# Fitting a minibinder to a MYND-type domain-containing protein

How can two helices grip a surface that mixes arginines, acidic side chains, greasy patches and a loop rich in glycine? Charges need partners, hydrophobic groups need cover, and glycine offers little but backbone. That is the problem posed by this site on a MYND-type domain-containing protein from Mycena.

The target sequence: MSPLSAEILAHRTCATCFKPETKELKHRRCGSCQKAAYCSKECQKEHWPIHKKTCQLQRKNRESLPARGTEARDTLSDIKKWFSKHTQLLVYAAMNAMKLHDRANVRMIKTHMLVVELEPAPSGINGDFVYKFAALRETRDPNYGLTEEACAALADLPDEGGRFRLTMLVRSGTAVYLAPISVDLGPSLQNVRRFGPPDSDWNGFLERAINKTLEAKDETKIVRLQQLY

The starting minibinder, 76 residues long: SSFKGMSEEEKREHLEFFLEEASKDVGFLENTIGKLIKIARSEKLDKERAGYLLIKAERIINLIIFYIESAMEVLE

This is the structural model for those sequences.
């Protein structure tokens, strides 16, 4: 596994030049949207023409949250932290749900999303969630309540060179986190195809991983997940 | 095969998708190489930045290859 492929989803790289963040070099984040990371002001300025629409979308989404109260905003923050910790697991689930090993399915990355519904864990610890539901859905599925504005914004996000976007929707109660994530799909597709047909138990594995009830049969899936990068 | 049994119309949709995505990545590759050329012409060679941009260029090239291979498979 190359050093960079293993960390593409697990850490911040400079959006412009791919330089990884380290303990010694912390990247600066866009002050407006807090999403894009940069190793320098120069890289940030260079990226702006590409980042502008994404930044404006994220700002609009953040401004709409106060109308739903402080509890919904706090839960959304917890979901974002949870998502960051589970990104690799969710990429594994999405790729297997979409069966991306088959080139005929690659177009699904533009039209579909992985939906994950969580509940707060009985522990009551902030950011501790348990699995309720997961499924592959069309982004325009009316049952998941994305506005035409949100669907258009997802379709209008600029491409990132050498990466695909996978769309994920994670919710708990009224808090909804819509997350387009960028992955290096080439190496990930090679690794998925190398380990055989798509994991038909991706949903059961996701449930056991989120609920911390992994079984011996999951060891093969953990190996495949670790080989995505 | 991924595309065996598809109508000619459906195959054309996949072919167009792969070629459009490859075209976008060609544009990103050109931009990345342009940055590398500027680094090569600078008074002090920033080897670290060049190294990361070369890795980025490699990733873009690999994805272009993936799309072209996918297009070739459609035409088989």
């Amino acid at each position: 596994m190359s050093p960079l492929s293993a960390e593409i989803l697990a850490h911040r790289t400079c959006a412009t030049c791919f330089k990884p963040e380290t303990k010694e070099l912390k990247h600066r984040r866009c002050g407006s949207c807090q999403k894009a990371a940069y190793c320098s002001k120069e890289c940030q300025k260079e990226h702006w023409p590409i980042h502008k629409k994404t930044c404006q979308l994220q700002r609009k989404n953040r401004e709409s949250l106060p109308a739903r109260g402080t509890e919904a905003r706090d839960t959304l923050s917890d979901i974002k932290k949870w998502f960051s910790k589970h990104t690799q697991l969710l990429v594994y689930a999405a790729m297997n749900a979409m069966k991306l090993h088959d080139r005929a399915n690659v177009r699904m990355i533009k039209t579909h999303m992985l939906v994950v519904e969580l509940e707060p864990a009985p522990s009551g610890i902030n950011g501790d969630f348990v699995y309720k539901f997961a499924a592959l859905r069309e982004t325009r599925d009316p049952n998941y309540g994305l506005t035409e504005e949100a669907c258009a914004a997802l379709a209008d996000l600029p491409d990132e060179g050498g990466r695909f976007r996978l769309t994920m929707l994670v919710r708990s109660g009224t808090a909804v986190y819509l997350a387009p994530i960028s992955v290096d799909l080439g190496p990930s597709l090679q690794n998925v195809r190398r380990f055989g047909p798509p994991d038909s138990d991706w949903n059961g594995f996701l449930e056991r991983a989120i609920n911390k009830t992994l079984e011996a049969k999951d060891e093969t899936k953990i190996v495949r997940l670790q080989q995505l990068y | 095969s991924s595309f065996k049994g598809m109508s000619e119309e459906e195959k054309r949709e996949h072919l167009e998708f792969f070629l459009e995505e490859a075209s976008k990545d060609v544009g990103f590759l050109e931009n990345t190489i342009g940055k590398l050329i500027k680094i090569a012409r600078s008074e002090k060679l920033d080897k670290e930045r060049a190294g990361y941009l070369l890795i980025k260029a490699e990733r873009i090239i690999n994805l272009i290859i993936f799309y072209i291979e996918s297009a070739m498979e459609v035409l088989e």

All structures and outcomes here are computed, and no experiment backs the predicted changes in binding. Each variant is made from, and compared with, the baseline, meaning the best design so far. Swaps always refer to the binder.

## The two ends of helix 2

Y52H/F66Y changes two aromatics: binder Y52 rests against target K19 and P20, and binder F66 against target R103, V106 and L189. The pair is expected to enhance affinity and becomes the baseline. H52 now meets target C17 and K19, while Y66 keeps its predecessor's partners. The smaller histidine may fit better beside the cysteine, but neither swap can be credited alone.

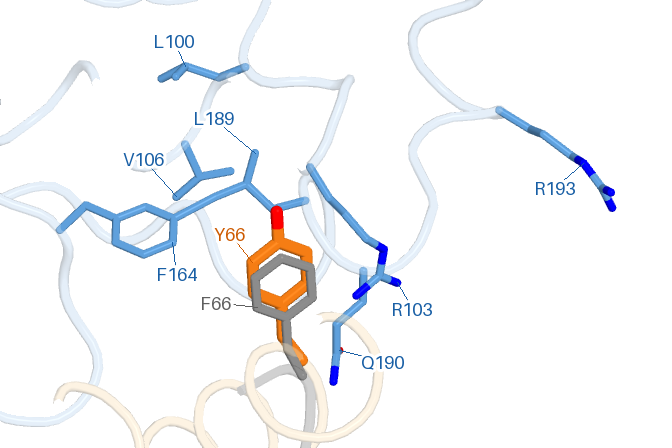
F66Y near target R103, V106 and L189, with the old side chain gray, the new one orange and target residues blue. Only one of the repeated predictions is pictured each time, with dashes for its possible hydrogen bonds; the text follows the consensus of the predictions, so the two can differ.

## The glycine loop and nearby polar contacts

F28I replaces a helix 1 ring that lies across target D159, E160 and G161. Predicted affinity falls, so the baseline stands. Isoleucine only grazes D159, and binder D25 loses a hydrogen bond to the backbone of target G162. In this setting, the broad ring may help seat the helix on the loop.

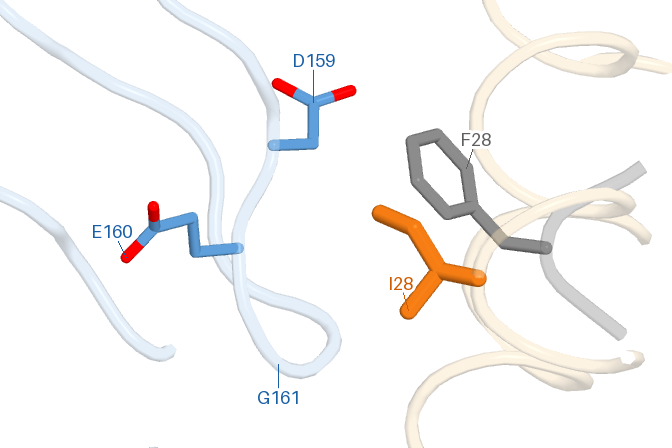
F28I beside target D159, E160 and G161.

In E13A/N62L, binder E13 starts with a salt bridge to target R107, and binder N62 with a backbone hydrogen bond to target Q190. Expected affinity is about the same, and the variant is set aside. Both contacts fade while binder R59 gains one with target P187, suggesting that neither is essential.

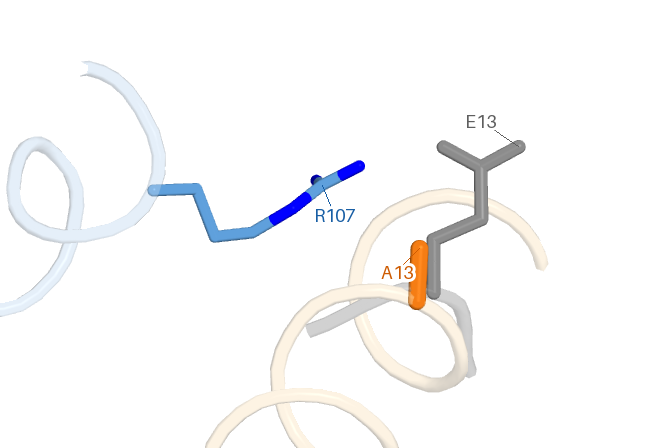
E13A next to target R107.

D25E/F28I/N62Q alters the binder's hydrogen bond partners for target G162 and Q190, plus the ring over the loop. Together the swaps are expected to enhance affinity, and all are carried forward. E25 keeps the G162 bond and also leans on target G161, I28 touches target D159 and G161, and Q62 has no lasting partner. Since F28I alone is unfavorable, its companions probably compensate, perhaps because glutamate reaches the backbone more easily than aspartate.

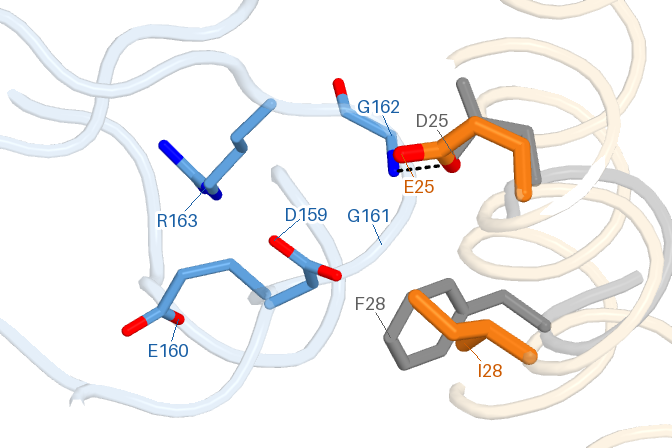
F28I and D25E along the target loop from D159 to R163.

## The middle of helix 2 and its neighbors

K24D/K56R replaces two binder lysines: K24 touches target D159 near the like-charged target K110, and K56 lies against target F18. The prediction is essentially unchanged, so the baseline stays. R56 hydrogen bonds to the backbone of target A15, T16 and E160, but D24 puts a negative charge beside D159. Gain and cost may cancel.

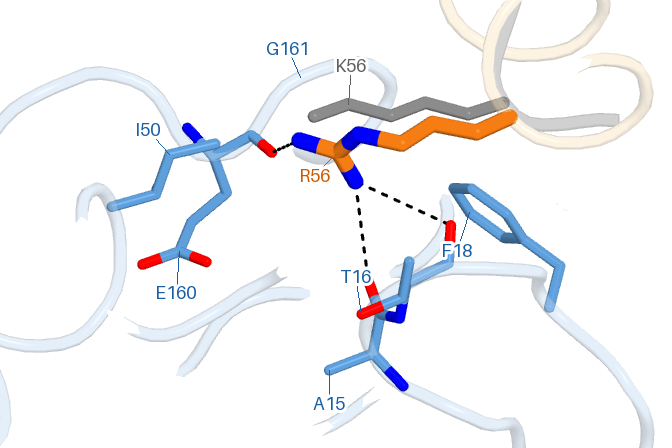
K56R among target A15, T16, F18 and E160.

Before R59I/L63H/E73D, binder R59 pairs with target D184, binder L63 touches target G162 and R163, and binder E73 pairs with target R103. This variant is expected to reduce affinity sharply. I59 retains contact with target F18 and H63 adds target G186, but both salt bridges disappear, a plausible source of the loss.

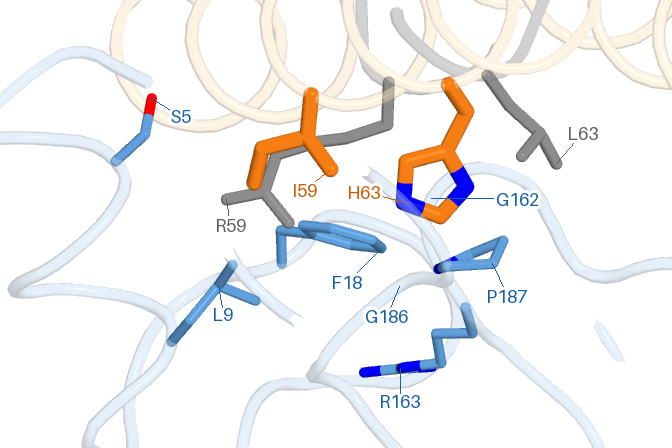
L63H and R59I near target F18, G162, R163 and G186.

R59Y changes only that arginine, which touches target F18 and P187 as well as pairing with D184. Modelled affinity drops. Tyrosine keeps both nonpolar contacts and adds target L9, yet the extra packing apparently cannot replace the charge pair.

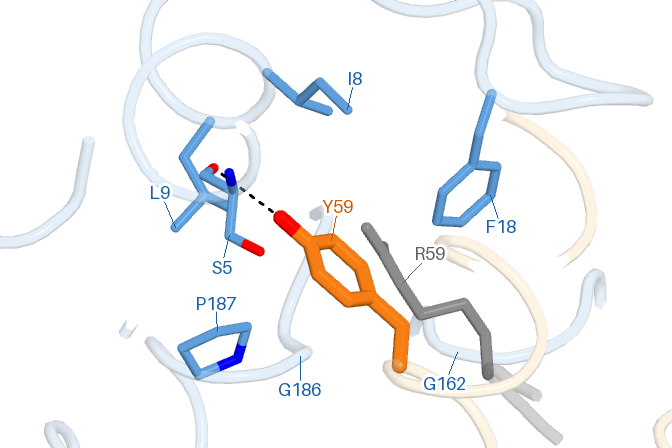
R59Y with target L9, F18 and P187.

L63A trims the leucine beside target G162 and R163 to a methyl group. The swap is expected to enhance affinity and joins the baseline. A63 and binder Y67 now touch target L185, binder Y66 reaches target Q190, and binder E73 gains a salt bridge to target R193. Less bulk probably lets this stretch of helix settle against the target.

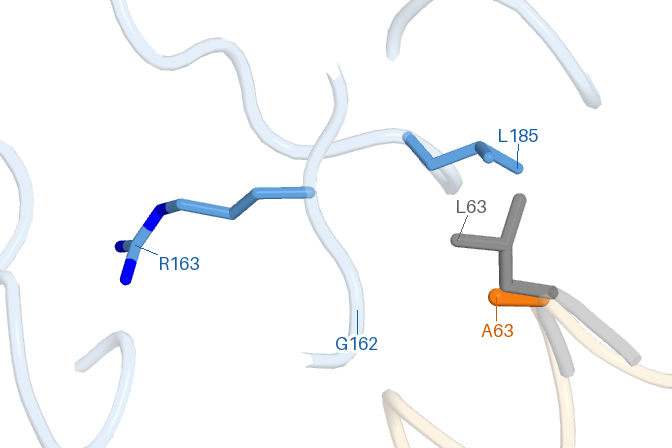
L63A beside target G162, R163 and L185.

## The rim and the center

S2A/K35R/R49Q involves binder S2, which hydrogen bonds to target D102, and binder K35 and R49, which both pair with target E46. Lower affinity is predicted, and the swaps are dropped. R35 preserves its salt bridge, but A2 and Q49 only brush the target. Removing a hydroxyl and a positive charge may cost useful attachments at the rim.

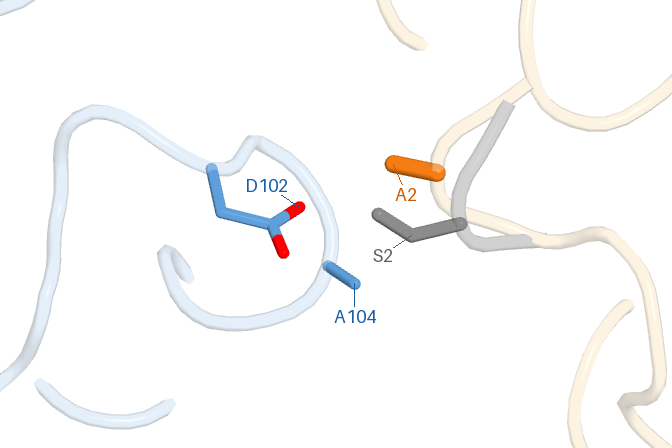
S2A near target D102 and A104.

E25D/A63L restores two starting residues, where binder E25 holds target G161 and G162 and binder A63 meets target L185. A large reduction in affinity is expected. D25 loses the backbone hydrogen bond, L63 sits against G162, and binder Y66 parts from target L185 and Q190. This fits a need for reach at 25 and little bulk at 63, though their shares cannot be separated.

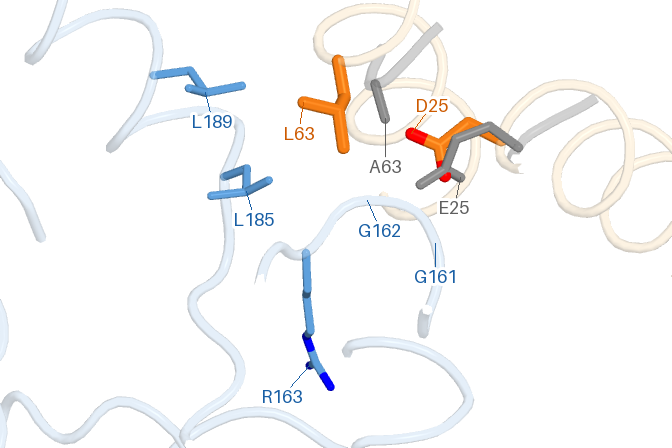
A63L and E25D with target G161, G162 and L185.

With I55W/E73D, the outgoing residues are binder I55, which skims target C17 and F18, and binder E73, which bridges target R103 and R193. The combination is expected to reduce affinity. Tryptophan makes fuller contact with both its neighbors, while the shorter D73 keeps only R103. Either the lost salt bridge or the added bulk could be responsible.

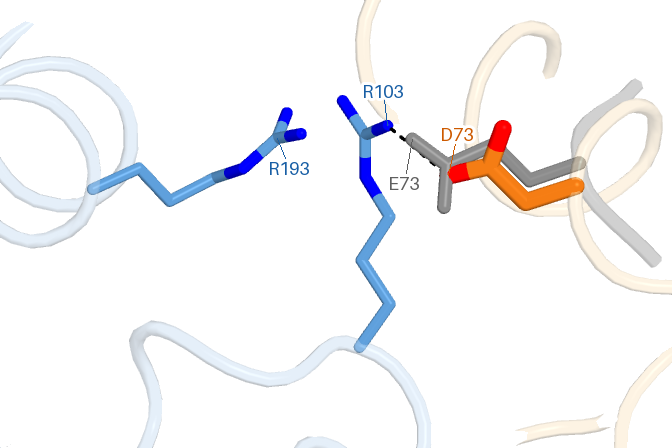
E73D with target R103 and R193.

## Around the cysteine cluster

H14D/H52W/Y67F changes three binder rings: H14 against target A104 and R107, H52 against target C17 and C43, and Y67 against target L185. Affinity is predicted to decline. D14 forms a salt bridge with R107 but leaves A104, and W52 and F67 keep the same partners. Binder Y66 also loses target Q190, but these small changes do not clearly explain the result.

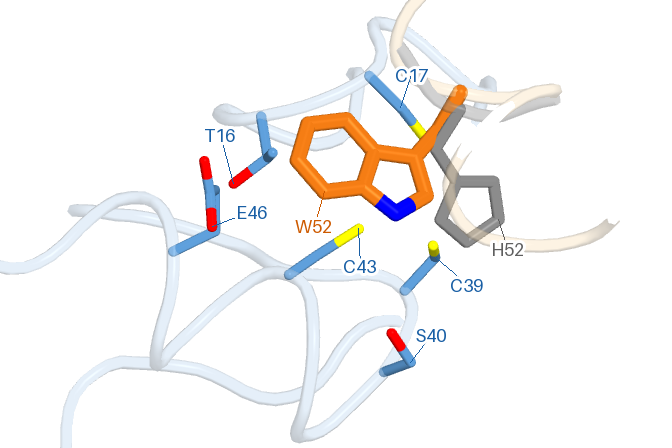
H52W among target C17, C39 and C43.

K35Y/H52Y/R59Y puts tyrosines in place of the binder's partners for target E46, the cysteines and D184, respectively. It is expected to reduce affinity greatly. The rings find plenty to touch, with Y52 moving to target F18, K19 and P20, but the salt bridges to E46 and D184 vanish. Aromatic contact seems a poor substitute for complementary charge here.

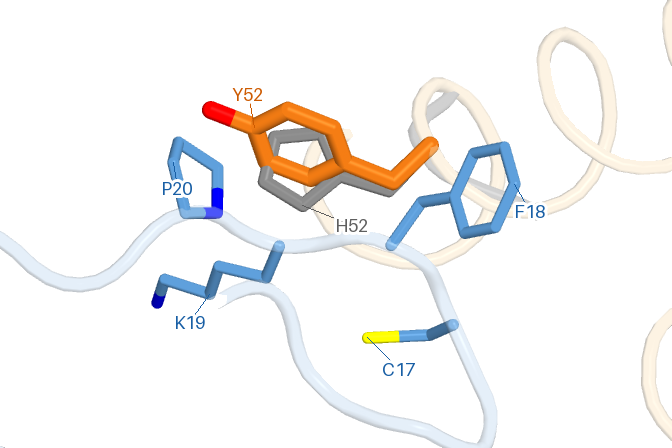
H52Y near target C17, F18, K19 and P20, with the old binder laid onto the new pose.

## The arginine patch and the adjoining loop

Y66V/E69D changes binder Y66, which contacts target R103, L185, L189 and Q190, and binder E69, which pairs with R103. Predicted affinity holds roughly level, and the baseline is retained. Valine keeps all of those partners except R103, which also loses its salt bridges to binder positions 69 and 73. Covering the leucines may matter more than having a ring.

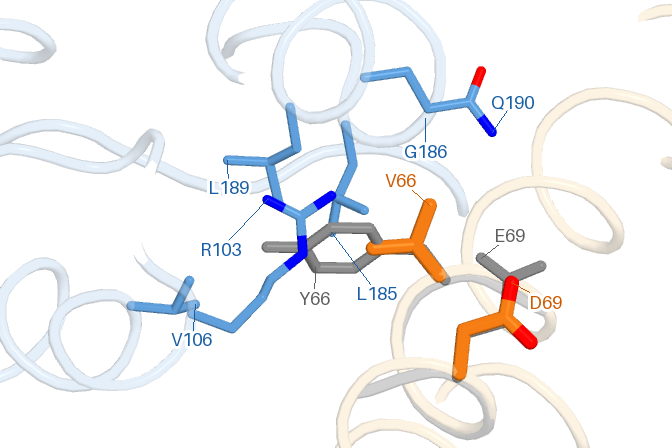
Y66V and E69D near target R103, L185, L189 and Q190.

On helix 1, E13Y/F18E replaces binder E13, paired with target R107, and binder F18, nestled against target R103 and V106. These swaps are expected to reduce affinity. Y13 still engages R107 through a hydrogen bond, but E18 hardly reaches R103 despite its opposite charge. Lost hydrophobic cover is the likely cost.

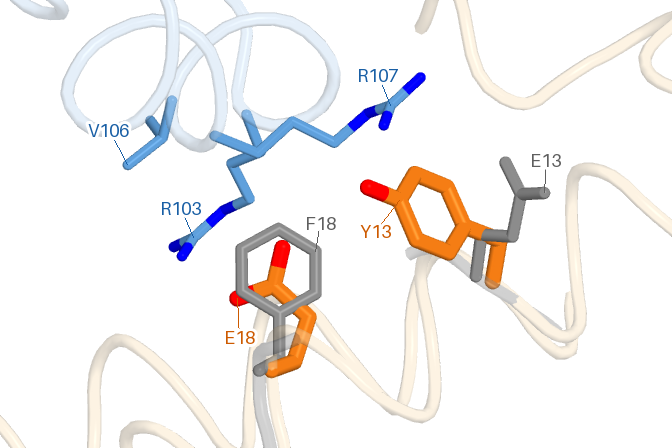
F18E and E13Y beside target R103, V106 and R107.

E25L exchanges the glutamate that touches target G161 and hydrogen bonds to the G162 backbone. Predicted affinity falls steeply. Leucine's side chain cannot accept that bond, the binder shifts its pose, and binder K24 and I28 lose contact with target D159. The glutamate appears to anchor helix 1 on the loop.

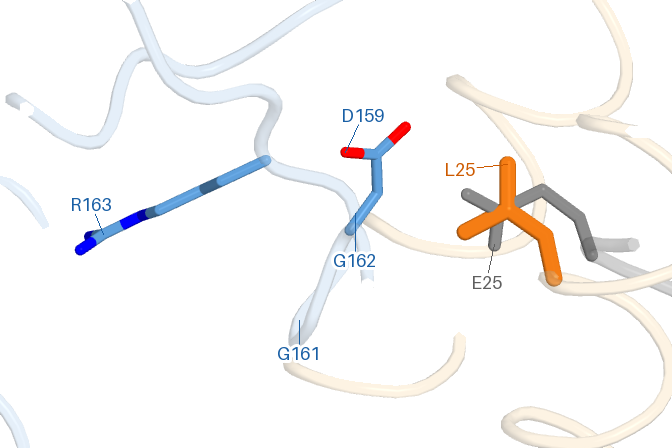
E25L by target D159, G161, G162 and R163.

## What this target wants

The best design carries D25E/F28I/Y52H/N62Q/L63A/F66Y. Its interface is confidently modelled, and its expected affinity is far above that of the start.

Its sequence: SSFKGMSEEEKREHLEFFLEEASKEVGILENTIGKLIKIARSEKLDKERAGHLLIKAERIIQAIIYYIESAMEVLE

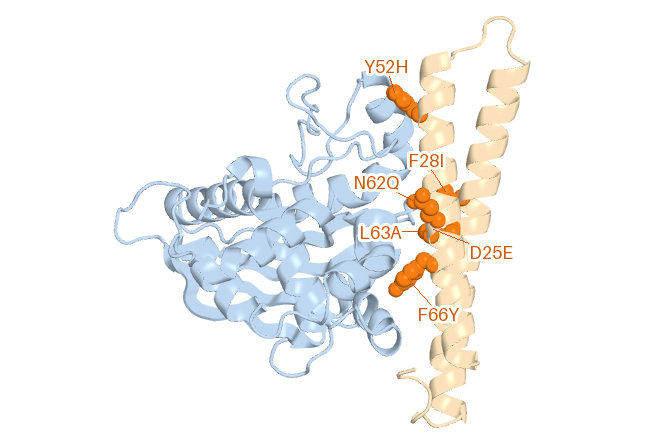
The final complex, with the target pale blue, the binder pale orange and side chains that differ from the start as orange spheres.

The predictions favor a glutamate at binder position 25 to reach the glycine loop's backbone, an arginine at 59 to pair with target D184, and a small side chain at 63 beside target L185. Single swaps support each of these choices.

Combined swaps suggest, less firmly, a hydrophobic residue at binder position 18 over target V106, a compact histidine at 52 against the cysteines, positive charges at 35 and 49 facing target E46, and a glutamate at 73 long enough to reach target R193. Binder position 66 accepts tyrosine or valine against the target's leucines, and positions 13 and 62 look tolerant.

The models argue against a greasy residue at 25, bulk at 63, and trading the charge pairs with target D184 and E46 for extra packing. On this surface, a side chain's length and chemistry appear to count for more than how much it touches.